Biochemist: What are the target and the starting design?

Structural biologist: The target is a sulfate transporter/antisigma-factor antagonist STAS protein from Candidatus Nitrosacidococcus. All structures and outcomes here are computed predictions, untested by experiment.

Biochemist: The target sequence is: MSYKIETTSTKNFKIIGVLTFDTVINAGEEGIDLFEFVNDIRVDLQEVTHIDSAGLVLLISWMRYARLRNKSLQFLNVSEKILALAKVSDLDQIIPFS

The starting minibinder, 81 residues long, is: SERESAKTFLSQAFDFIKDIKLENKNLAAKKKNLLKKLEKIKKIMKEKKLSKKELEEVKEEIVEIMIEGAILEHKEEEAQQ

The predicted pose of the binder on its target:
């Protein structure tokens, strides 16, 4: 079980490691705490090494959080693996990957 | 434990689905059906001692229900534009 969220600047957060069923609860709570005072949230996914459908649900829940609080949230450096997983899960139209 | 992580995720799934606002009658009916599926899972976990494999299957079903919920929410948002 291994993930880390690094605050690389006041609004940039890098996710490192594993976003799966076993990590998403803790990662989700940590993310919300980090995002609380940030209005333009940027989440860098370059160093996510493994993700499953629970990880995609986490990304959706962060988007929902931001929308409900009138914040913007962007996912950066989304891998081909993440895009493929989103497509087979019917989430590619819902998650705005850049 | 596997059982405790599944119970925590189940609780999160209930909150996730319940918080979806749907005005479209067909979408609202589908939301109600998703909540019924979560209630069935809750019953099964209360009444049975599930194996590790069965707990993994439960976790996967919970994820699928949450994905369906996200799709319903997206459809409602598109209809309101």
């Amino acid at each position: 079980m291994s993930y880390k969220i690094e605050t690389t600047s006041t609004k940039n957060f890098k996710i490192i490691g594993v976003l799966t069923f076993d990590t998403v609860i803790n990662a989700g709570e940590e993310g919300i705490d980090l995002f609380e005072f940030v209005n333009d949230i940027r989440v860098d996914l370059q160093e996510v090494t493994h993700i499953d459908s629970a990880g995609l649900v986490l990304l959706i829940s962060w988007m929902r959080y931001a929308r409900l609080r009138n914040k913007s949230l962007q996912f950066l450096n989304v891998s081909e693996k993440i895009l493929a997983l989103a497509k087979v899960s019917d989430l590619d139209q819902i998650i705005p990957f850049s | 434990s596997e059982r405790e992580s599944a119970k925590t995720f189940l609780s999160q799934a209930f909150d996730f689905i319940k918080d979806i606002k749907l005005e479209n009658k067909n979408l609202a009916a589908k939301k109600k059906n998703l909540l019924k599926k979560l209630e069935k899972i809750k019953k099964i976990m209360k009444e049975k001692k599930l194996s590790k494999k069965e707990l993994e299957e439960v976790k996967e079903e919970i994820v699928e229900i949450m994905i369906e919920g996200a799709i319903l929410e997206h459809k409602e948002e598109e209809a309101q534009q």

How does it sit?

Structural biologist: It binds through helices 1 and 3 in the model. Helix 1 lies against target F21, I25, I60 and R64. Helix 3 runs from target F21, S53 and A54 across a hydrophobic stretch of V57, I60, L91 and I94, ending in salt bridges to target R64 and R67.

Biochemist: What does Q12D do?

Structural biologist: The predicted effect is neutral, so the start remains the incumbent, our best design so far. Q12 in helix 1 rests against target I25, while aspartate finds no lasting partner and binder E60 picks up target F21. The glutamine's contact seems dispensable.

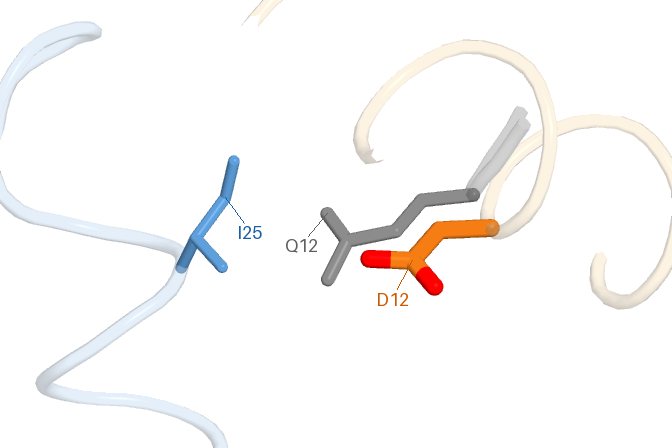
Q12D beside target I25, with the old side chain gray, the new one orange and the target's residues blue. Each close-up shows one of several predicted models, with close polar atoms joined by dashes; the text follows the consensus of the predictions, so the two can differ.

Biochemist: And V63F?

Structural biologist: It is expected to reduce affinity and is not kept. V63 in helix 3 nestles against target F21, S53 and A54. With phenylalanine the binder has no reliable placement, perhaps because the ring is too large for that space.

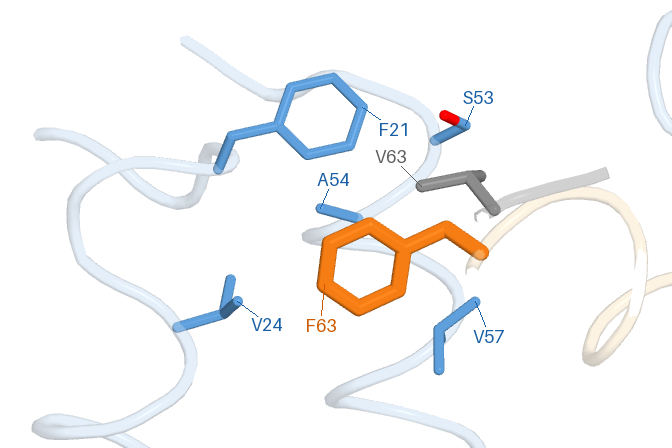
V63F with target F21, V24, S53, A54 and V57.

Biochemist: What about E73H?

Structural biologist: The predicted effect is strongly negative. E73 in helix 3 leans on target R64 and forms salt bridges with both it and target R67. Histidine leaves the binding mode uncertain, probably because it offers these arginines no negative charge.

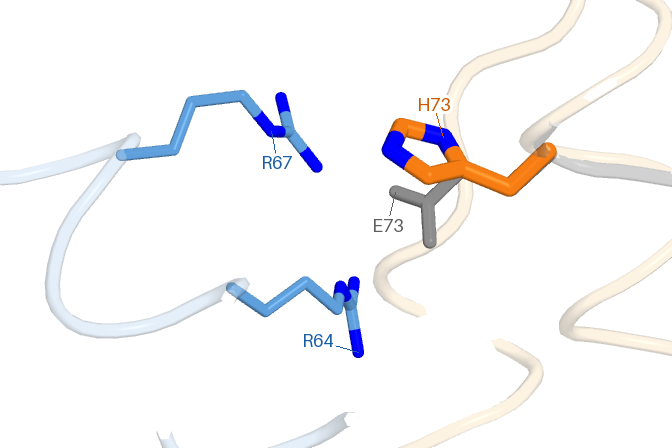
E73H, overlaid on the earlier design's pose, with target R64 and R67.

Biochemist: How does V63A+E64Q fare?

Structural biologist: This variant is expected to enhance affinity greatly and becomes the incumbent. Alanine still touches target F21 and S53, but not A54. Binder E64 had no stable partner, whereas Q64 hydrogen-bonds to target S53, as binder E60 now does too. Binder F9 trades target I25 for A54, and binder E2 comes near the like-charged target D22. A smaller side chain beside a neutral hydrogen-bonding one may seat helix 3 better, though their contributions cannot be separated.

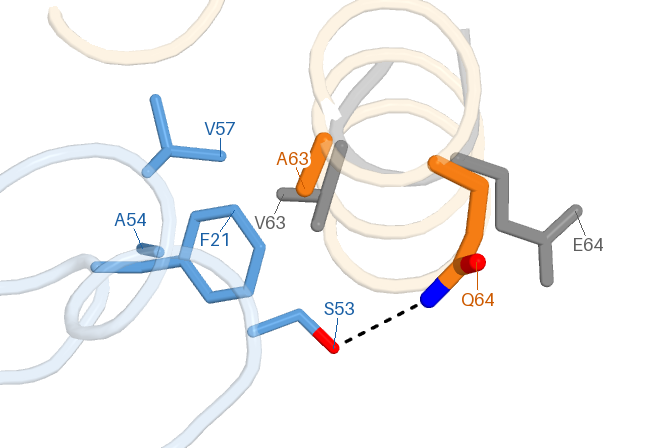
V63A+E64Q with target F21, S53, A54 and V57.

Biochemist: What happens with S5R+F9L?

Structural biologist: The predicted effect is positive, and both helix 1 mutations carry forward. S5 only grazed target I25, while arginine lies against it and forms a salt bridge with target D22. L9 keeps target F21 but gives up the phenylalanine's contacts with target A54 and V57. Around target R64, binder D19 gains a salt bridge and binder E73 adds packing, while binder F16 loses its backbone hydrogen bond there, along with its contact to target I60. The new charge pairs plausibly help, but either mutation could be responsible.

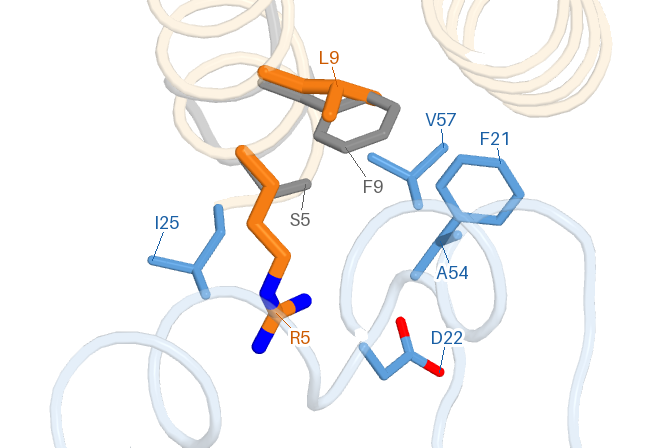
S5R+F9L with target F21, D22, I25, A54 and V57.

Biochemist: And E2M+E73Y?

Structural biologist: Expected affinity falls sharply, and the incumbent stands. Methionine removes a negative charge near target D22, but tyrosine removes the one paired with target R64 and R67, and no dependable complex emerges. Given the histidine result, I suspect position 73.

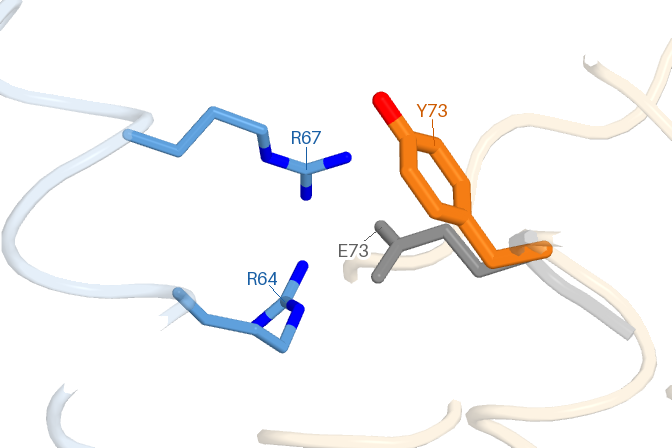
E73Y, overlaid on the earlier design's pose, with target R64 and R67.

Biochemist: What does F16E+A70V do?

Structural biologist: Its predicted effect is strongly negative. F16 in helix 1 lay against target R64, but glutamate only brushes R64 and target S61, despite its complementary charge. V70 in helix 3 touches target I60 as alanine did. Binder D19 loses its salt bridge, E73 its packing on target R64, and I71 its contact with target I94. Lost hydrophobic surface at 16 or crowding at 70 could be the cause.

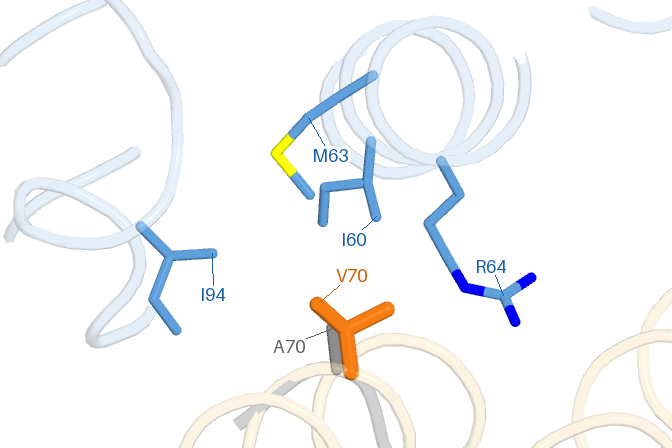
A70V with target I60, M63, R64 and I94.

Biochemist: What about L9F+I67V?

Structural biologist: It is expected to reduce affinity substantially. Binder I67 in helix 3 reaches target V57, S89 and L91, whereas valine reaches only L91. F9 adds target A54 to its F21 contact. Binder R5 and F16 gain contacts too, but the D19 salt bridge goes, as does packing by binder A63 on target F21 and E73 on target R64. Valine may underfill this hydrophobic patch, though reverting position 9 could also matter.

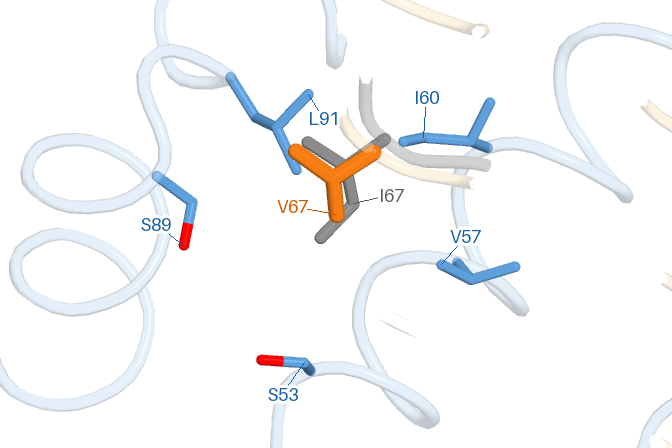
I67V with target S53, V57, I60, S89 and L91.

Biochemist: And E77K?

Structural biologist: The predicted effect is large and negative. The salt bridge from E77, late in helix 3, to target R67 gives way to two neighboring positive charges, so repulsion is the likely cause. Farther off, binder Q64 loses its hydrogen bond to target S53, while binder F16 regains target I60.

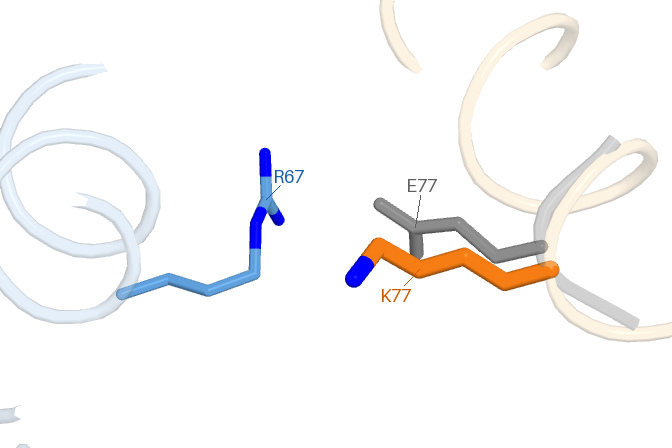
E77K with target R67.

Biochemist: How does K59H+I67V compare?

Structural biologist: This pair is expected to reduce affinity steeply. H59 in helix 3 keeps the lysine's contact with target F21 and adds target A54. V67 again retains only target L91, and binder A63 again slips off target F21. The repeated pattern implicates the missing methyl group at 67, although I67V never appears alone.

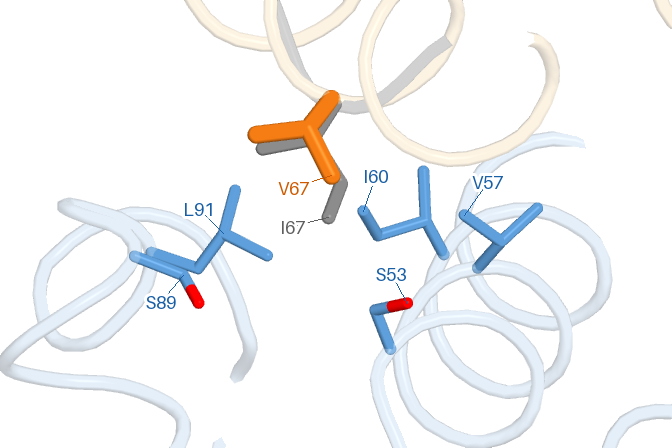
I67V with target S53, V57, I60, S89 and L91.

Biochemist: What does F16M do?

Structural biologist: It is expected to enhance affinity and gives a new incumbent. Methionine lies against target R64 as phenylalanine did, and binder E73 stops packing there but keeps its salt bridges. The contacts do not explain the gain. A flexible nonpolar chain may simply fit the arginine's aliphatic stem better than a ring or a carboxylate.

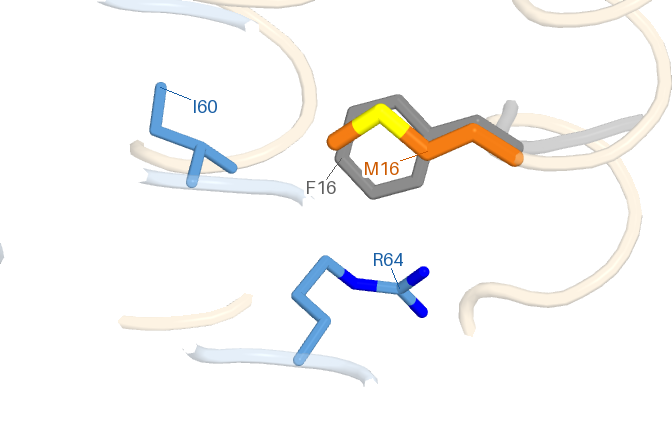
F16M with target I60 and R64.

Biochemist: And A63P+E73G?

Structural biologist: The predicted effect is negative. Proline keeps target S53 and exchanges target F21 for A54, while glycine forfeits the salt bridges to target R64 and R67. Binder D19 and E60 lose their polar contacts, though binder R5 gains target F21 and binder I67 gains target S53. Both new residues tend to destabilize helices, which may add to the cost of the lost charge.

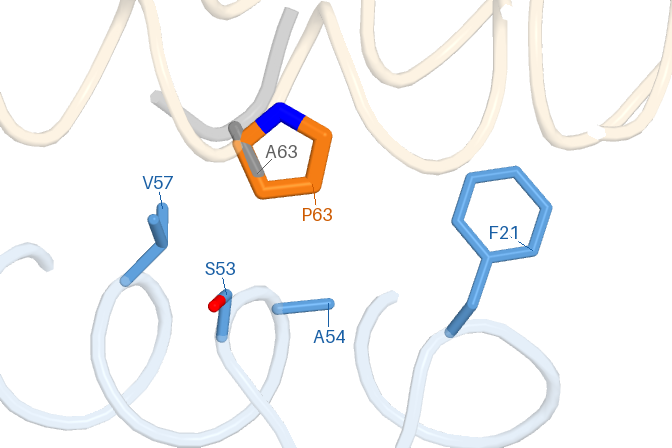
A63P with target F21, S53, A54 and V57.

Biochemist: What about L9G+Q64L?

Structural biologist: Expected affinity drops a long way. Glycine removes the side chain touching target F21, and leucine cannot make the glutamine's hydrogen bond to target S53. The binder's position becomes uncertain, and either loss might account for that.

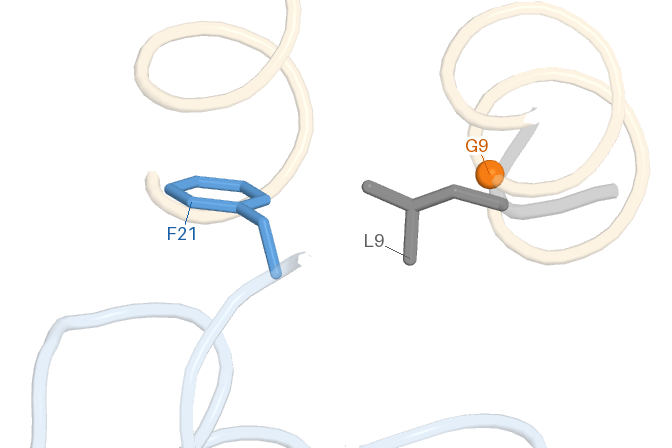
L9G with target F21.

Biochemist: How does I20L+I71A fare?

Structural biologist: Here the predicted effect is strongly negative. Binder position 20, in a loop, skims target R64 with either residue. I71 in helix 3 sits against target I94, which alanine scarcely reaches, and binder R5 also loses target I25. Reduced hydrophobic packing at 71 is the likelier explanation, though it is not isolated.

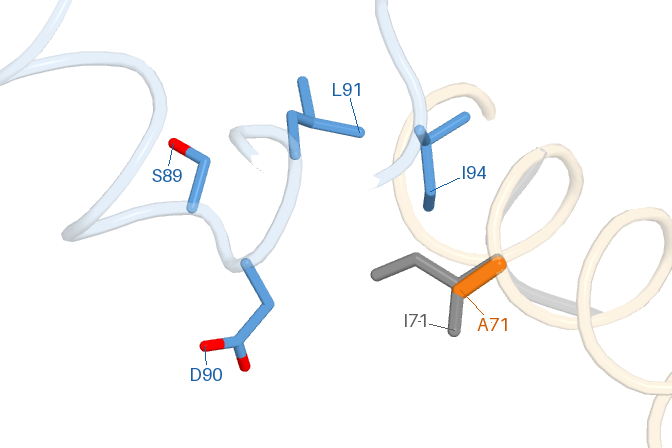
I71A with target S89, D90, L91 and I94.

Biochemist: And R5K+K59M?

Structural biologist: Expected affinity is essentially unchanged, so the incumbent stays. K5 preserves the salt bridge to target D22 and the contact with target I25. M59 rests on target F21 as lysine did, suggesting that the chain matters more than the charge at 59.

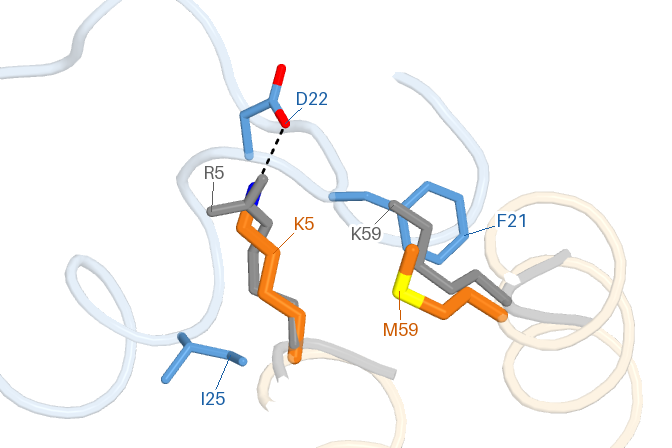
R5K+K59M with target F21, D22 and I25.

Biochemist: What does D19Q do?

Structural biologist: Its predicted effect is neutral, and it is not adopted. At the end of helix 1, the salt bridge to target R64 becomes a hydrogen bond. That seems sufficient, perhaps because binder E73 still supplies a countercharge.

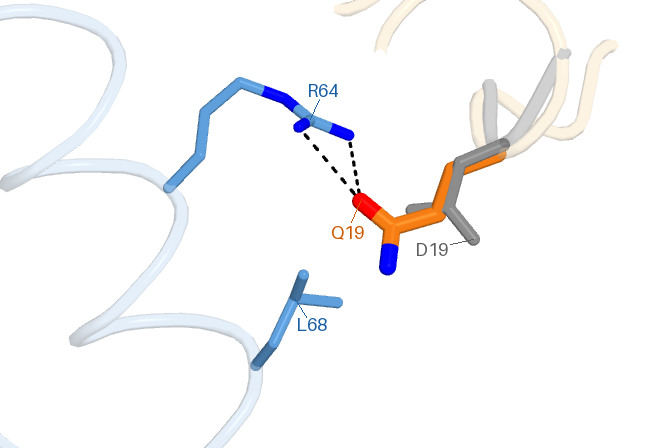
D19Q with target R64 and L68.

Biochemist: Which design is best overall?

Structural biologist: The one carrying S5R+F9L+F16M+V63A+E64Q, which is expected to bind much more strongly than the start and has a confidently modelled interface.

Its sequence is: SERERAKTLLSQAFDMIKDIKLENKNLAAKKKNLLKKLEKIKKIMKEKKLSKKELEEVKEEIAQIMIEGAILEHKEEEAQQ

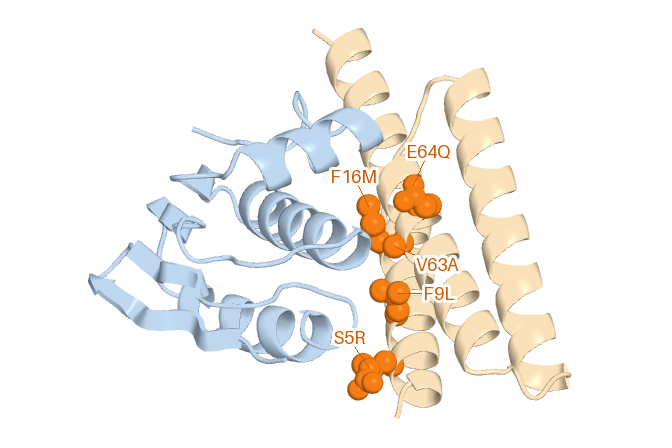
The whole final complex, with the target pale blue, the binder pale orange and the side chains that differ from the start as orange spheres.

Biochemist: So what does this target want from a binder?

Structural biologist: The predictions favor a helix 3 with hydrophobic side chains in the middle and acidic ones at the end. Binder M66, I67, A70 and I71, with H74, cover target V57, I60, L91 and I94, while binder E73 and E77 pair with target R64 and R67. Near target F21 and S53, they favor a small residue at binder position 63, with hydrogen-bonding partners at 60 and 64.

On helix 1, the preferred combination is arginine or lysine at 5 for target D22, leucine at 9 for target F21, and methionine at 16 with aspartate or glutamine at 19 for target R64. Binder positions 12 and 59 look more forgiving.

The predictions argue against a bulky ring at binder position 63, losing the acid at 73, and a positive charge at 77. With less certainty, because these mutations only come in pairs, they also disfavor shortening the isoleucines at 67 and 71, glycine at 9, glutamate at 16, proline at 63, leucine at 64 and valine at 70.